# Tuning a minibinder against a DUF423 protein

The target was a DUF423-domain-containing protein from Mortierellaceae, and the starting design was a 67-residue minibinder. All structures and binding effects described here were computed, and none was measured in a laboratory.

Target sequence: MMSSSFFLRAAALVGGMGVMSAAYGAHGLSKRVNGDEGKVKSWNTAANIQMIQAVALLAISQSPALMAKASGRYGASLILLGTTLFSGSIYGLILDQEKTIARALKLGPMTPLGGLTLICGWFALAL

Starting binder: SIYGKISYLKALLKYLEFALKLSEFTFPIAAGMGGPVAYDNIKKDIKETKKEIKETKKKLKEAKKAA

Folding the sequences together gives this model.
Amino acid sequence: MMSSSFFLRAAALVGGMGVMSAAYGAHGLSKRVNGDEGKVKSWNTAANIQMIQAVALLAISQSPALMAKASGRYGASLILLGTTLFSGSIYGLILDQEKTIARALKLGPMTPLGGLTLICGWFALAL
Amino acid sequence: SIYGKISYLKALLKYLEFALKLSEFTFPIAAGMGGPVAYDNIKKDIKETKKEIKETKKKLKEAKKAA
């Protein structure tokens, strides 16, 4: 079972990477995707969701009540996993111009599964 | 084997169809905000998987005739 220190470090990493992703979405991504506004919007959404989950993980890591409960620790783990699946798959789908990696790894299904994982994680915190 | 490939492709198709339904019905975070990119990719993979099933079954039929 993962500790408060683990979730604190995970939150810092996920948050920092989220800001870096958002910066790329604002300044470099449009050129890479040949001005595809839908892809830029999806990328920025993935980055924003990632940063929101990082803040949640930071808050959870510093809650003795949540860290003492199995449902709190499982919720944090699900939020971390769901964030990786949701945002990571979107980044991969946008960057894979030839769609060879997306098909090989089945990145498409990871996005809705990541979203479900996030939902389950948030509701687990209420148990 | 050809039978093993057909079984794998049918299982993959079930997984992709579940993921597509999930993409349609999950909270907007999962479907709406990243949804166009993932949804389109899942639909494309479903189409390709169905095509592979059809072609693999055709190869099996031809192999049986050759035997």

The binder laid two helices against the target. On the first, Y15, A19, L22 and S23 covered a nonpolar stretch formed by target P109, P112, L113 and L116. On the second, V37, A38, N41 and I42 settled around target L93, I94, G108 and T111, while D45, E48 and E52 formed salt bridges with target R103.

Each mutant was built on the running best and compared with it. All substitutions were in the binder.

## 1. Y15E + F18M + V37L

Binder Y15 lay against target P109 and L113, F18 grazed L113, and V37 rested on L93 and I94. The mutant was predicted to bind far worse, with no reliable placement on the target. Putting a charge against nonpolar residues may have hurt, but the substitutions could not be judged separately.

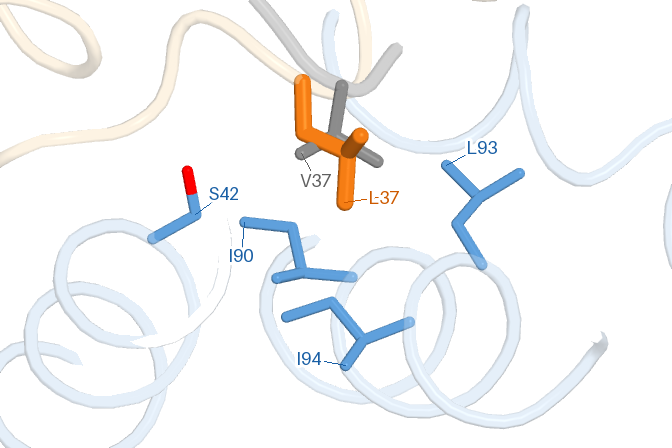
V37L near target S42, I90, L93 and I94, with the old side chain gray, the new one orange and target residues blue. Dashes in these pictures mark polar contacts in a single prediction; the discussion ignores those that don't recur across predictions.

## 2. A19S + S23D + E48D

Binder A19 touched target P109, S23 touched P112, and E48 paired with R103. The modelled interface improved, and this mutant became the running best.

The binder shifted, with S19 hydrogen-bonding to target K106 and D23 forming a salt bridge to it. Binder L22 moved from P112 to P109, T26 reached both prolines, and D48 only brushed R103. Giving the lysine polar partners probably outweighed the contacts lost, though this mutant alone could not apportion credit.

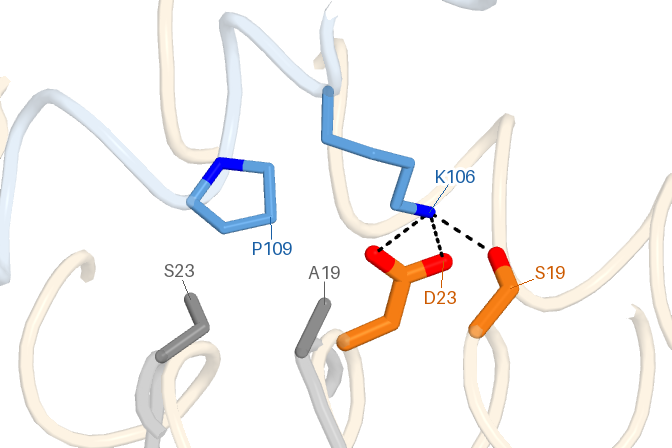
A19S and S23D with target K106 and P109, the old binder overlaid on the new pose.

## 3. Y15H + I42L + D48W

Binder Y15 skimmed target R103 and K106, I42 sat on G108 and P109, and D48 lay at the edge of R103. The combination was predicted to impair binding.

L42 kept the same partners and H15 had no lasting ones. W48 leaned on target R103, which lost its hydrogen bond to binder T49 and its salt bridge to E52. The bulky ring may have displaced these polar partners.

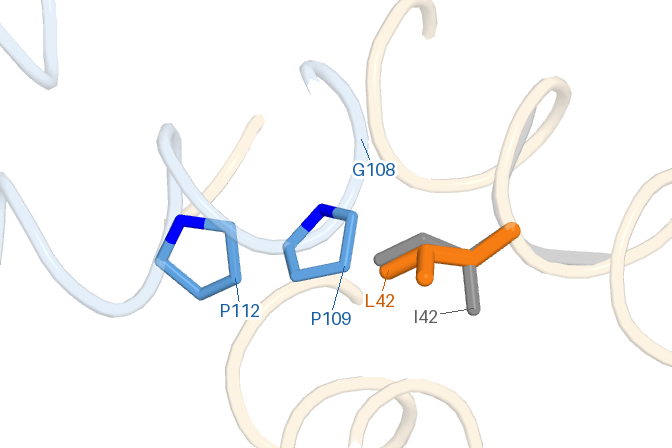
I42L beside target G108, P109 and P112.

## 4. A30Y

Binder A30 nestled against target P112. With tyrosine there, the modelled interface deteriorated sharply. No dependable pose emerged, suggesting that a space suited to a methyl group could not hold a ring.

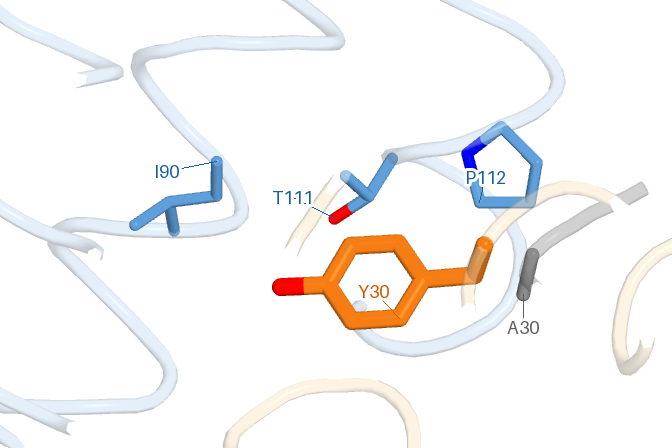
A30Y with target I90, T111 and P112.

## 5. S19A

This substitution removed the hydroxyl that bonded binder S19 to target K106. Predicted binding became much worse.

The binder shifted again, putting A19 back on P109 and restoring the starting contacts of L12 and Y15. D23 lost its salt bridge to K106 despite being unchanged. The serine therefore seemed to hold the arrangement in which both residues could reach the lysine.

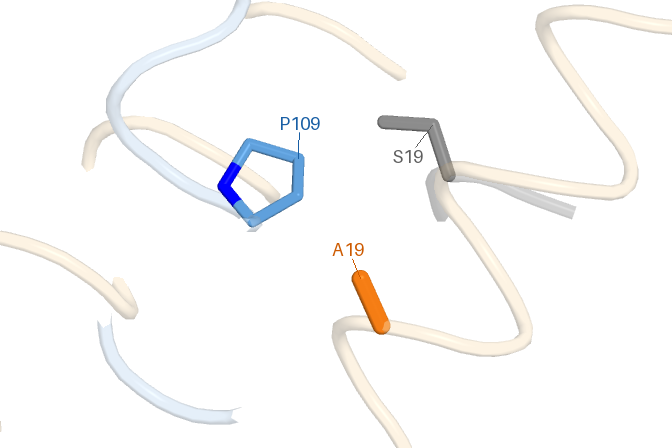
S19A near target P109, the old binder overlaid on the new pose.

## 6. L22V + M33R + N41A

Binder L22 contacted target P109, and M33 covered G115, L116 and I119. N41 touched L93 and hydrogen-bonded to the backbone of G108. This mutant was predicted to bind worse.

V22 still reached P109, but R33 only grazed F86, and A41 retained just L93. Either the lost nonpolar cover or the missing hydrogen bond could have been responsible.

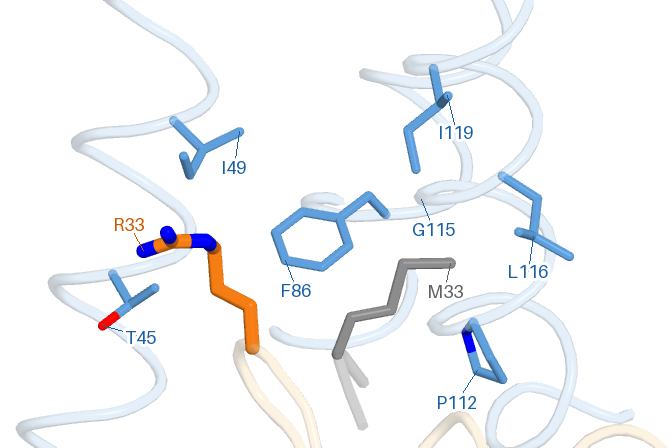
M33R among target T45, I49, F86, P112, G115, L116 and I119.

## 7. G35L

Binder G35, in the loop between the helices, had no persistent contact with the target. Leucine was predicted to improve binding, and the mutant took over as the running best.

L35 reached target F86 and T111, although binder M33 let go of I119. The new side chain probably buried greasy surface that glycine had left uncovered.

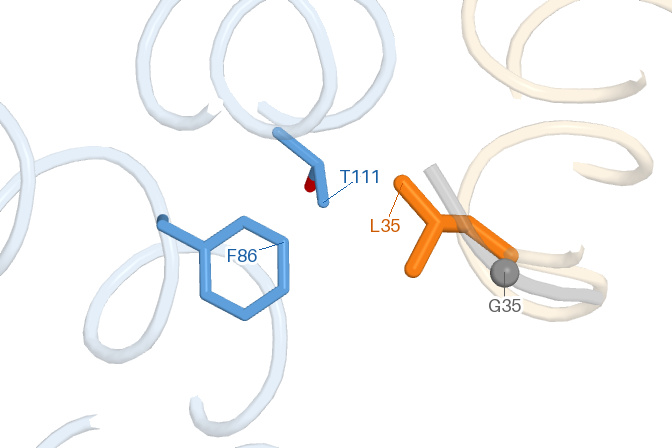
G35L next to target F86 and T111.

## 8. S7A

Binder S7 lay in the first helix, away from the interface. Predicted binding was essentially unchanged, so serine stayed. Alanine made no lasting target contact either, which likely explained the indifference.

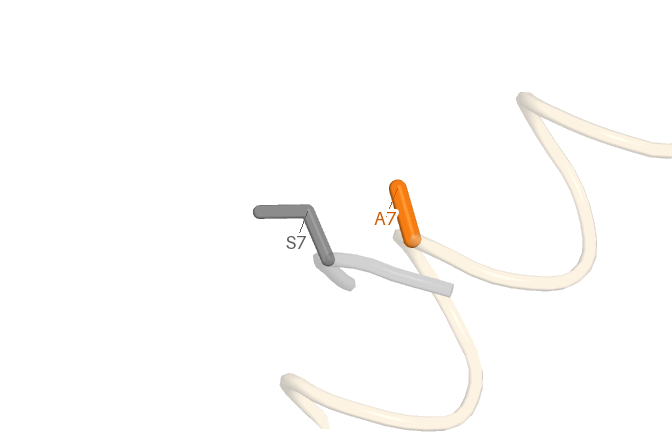
S7A, with no target residue close enough to draw.

## 9. A30F

Binder A30, still against target P112, was replaced with phenylalanine. The substitution was predicted to impair binding severely and left no trustworthy pose. Since the ring fared badly with or without a hydroxyl, bulk was the likely problem.

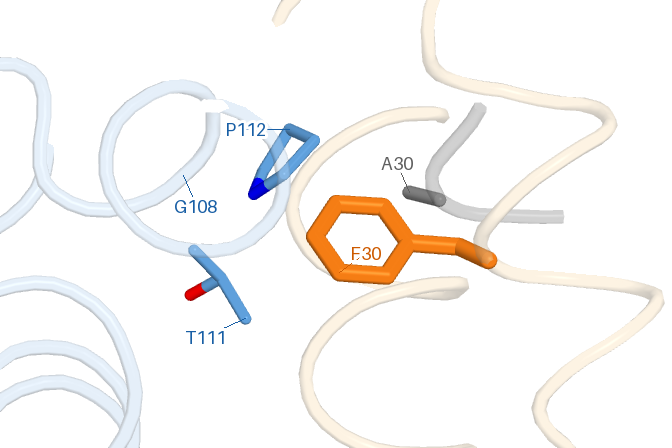
A30F with target G108, T111 and P112.

## 10. A38R

Binder A38 sat against target T111. The arginine mutant was predicted to bind far worse, and its position on the target could not be resolved with confidence. A long, charged side chain probably had neither room nor an acidic partner here.

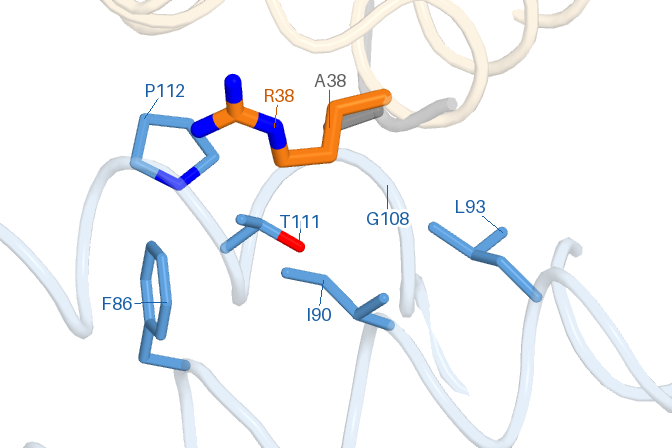
A38R among target F86, I90, L93, G108, T111 and P112.

## 11. V37I

Binder V37 rested on target L93 and I94. With isoleucine, the modelled interface scarcely changed in quality, and the running best stood.

I37 additionally reached target S42 and I90, and binder M33 gained P112, but L35 lost T111. The gains and the loss may have cancelled.

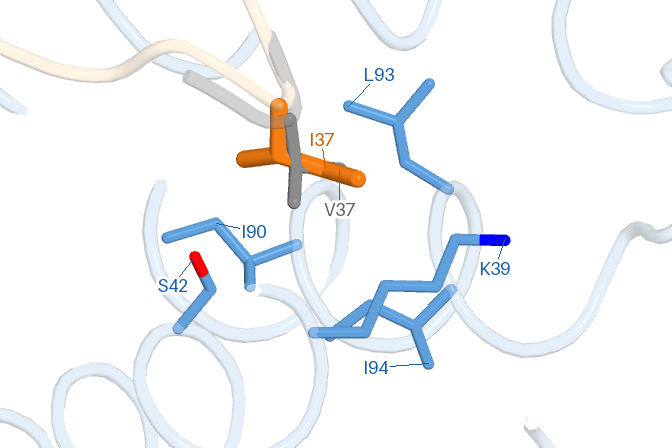
V37I near target K39, S42, I90, L93 and I94.

## 12. E17K + F25K + V37E

Binder E17 and F25 had no stable target contacts, while V37 lay on L93 and I94. This mutant was predicted to bind better and became the running best.

E37 kept valine's nonpolar partners, added a salt bridge to target K39 and hydrogen-bonded to S42. Neither new lysine engaged the target, and binder T26 lost P112. Glutamate was the likeliest contributor, with a carbon stem for packing and a charged tip for the polar rim, but the lysines could have helped indirectly.

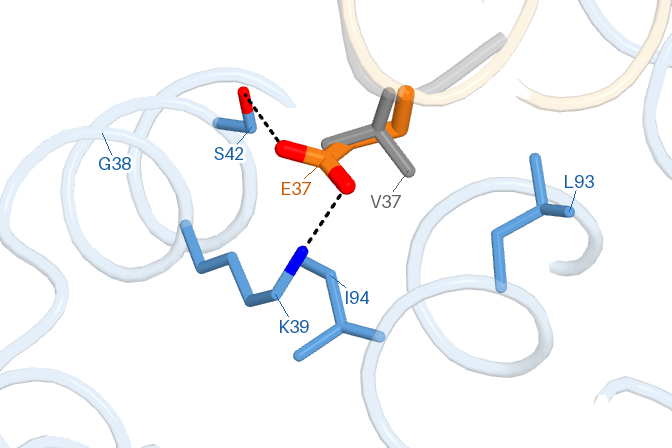
V37E with target G38, K39, S42, L93 and I94.

## 13. A38L

Binder A38 fitted against target G108 and T111. Leucine caused a large deterioration in the modelled interface.

L38 added a contact with P112, but binder A30 lost that proline and M33 moved off G115 and L116. As with arginine, the side chain was probably too large, here wedging its neighbors out of place.

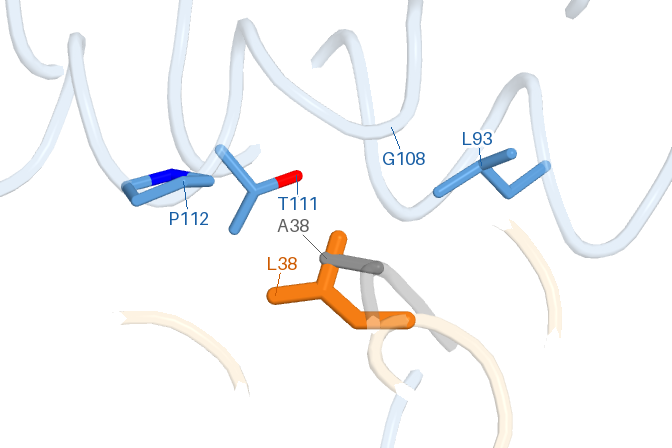
A38L beside target L93, G108, T111 and P112.

## 14. E37R

Binder E37 paired with target K39, hydrogen-bonded to S42 and lay across L93 and I94. Reversing its charge was predicted to impair binding.

R37 preserved the packing and the hydrogen bond, but placed a positive charge beside K39. This suggested that the salt bridge had been useful, although repulsion could also have contributed.

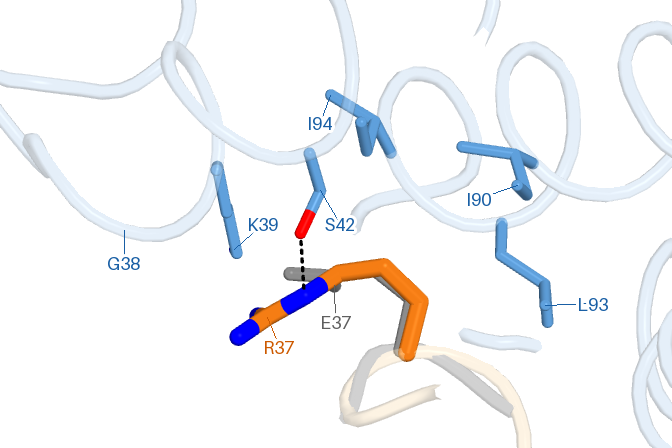
E37R with target G38, K39, S42, I90, L93 and I94.

## 15. I29K + L35F + E37N

Binder I29 covered target P112 and L116, L35 touched F86 and T111, and E37 linked K39 and S42. The modelled interface deteriorated markedly.

K29 only skimmed P112, and binder M33 lost L116. N37 kept S42 and L93 but not the salt bridge, while F35 added P112. Uncovering L116 and losing the charge pair were both plausible causes, and phenylalanine's own effect remained unknown.

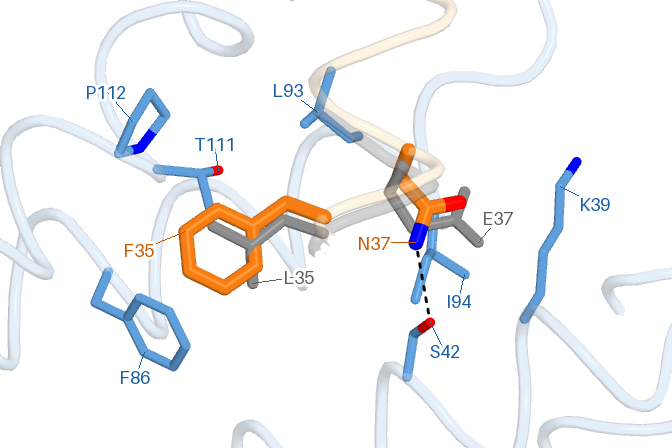
E37N and L35F near target K39, S42, F86, L93, I94, T111 and P112.

## 16. L22A + L35A + E37D

These substitutions shortened binder L22 on target P109, L35 on F86 and T111, and E37 beside K39. The mutant was predicted to bind much worse.

A22 lost contact and A35 only brushed T111. D37 retained S42, L93 and I94 but made no salt bridge, apparently being too short to reach K39. The losses probably added up.

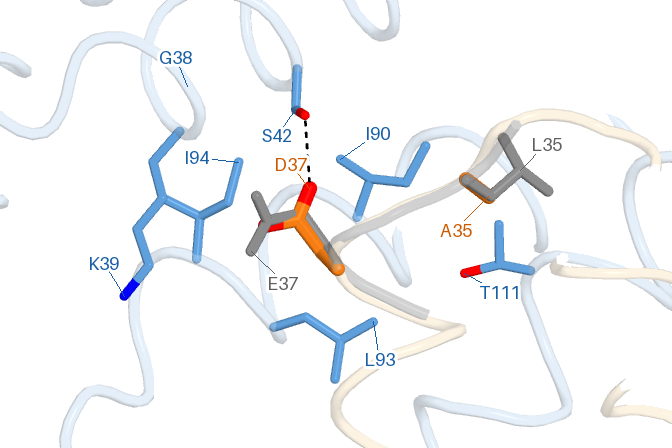
E37D and L35A near target G38, K39, S42, I90, L93, I94 and T111.

## The final design and what the target wants

The overall best was mutant 12, carrying E17K + A19S + S23D + F25K + G35L + V37E + E48D. It had a confidently modelled interface and was predicted to bind far better than the starting design.

Final binder: SIYGKISYLKALLKYLKFSLKLDEKTFPIAAGMGLPEAYDNIKKDIKDTKKEIKETKKKLKEAKKAA

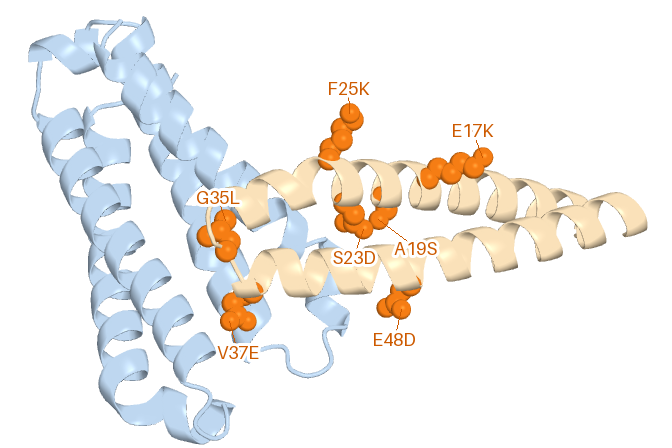
The whole final complex, with the target pale blue, the binder pale orange and side chains that differ from the start as orange spheres.

The predictions favored polar partners for the target's basic residues. Binder S19 and D23 served K106, with D45 bridging both K106 and R103, and T49 and E52 also holding R103. At binder position 37, glutamate had the charge and reach to meet K39 while lying across L93 and I94.

In the middle, they favored leucine over glycine at binder position 35, against target F86 and T111. Binder L22, I29 and M33 supplied nonpolar cover from P109 to L116, and N41 bonded to the G108 backbone, though none of these four was tested alone.

Above all, the predictions favored keeping binder positions 30 and 38 small, since alanine let them sit close to target P112, G108 and T111. The changes to avoid were bulk at those two positions, loss of the S19 hydroxyl, and a positive charge facing target K39.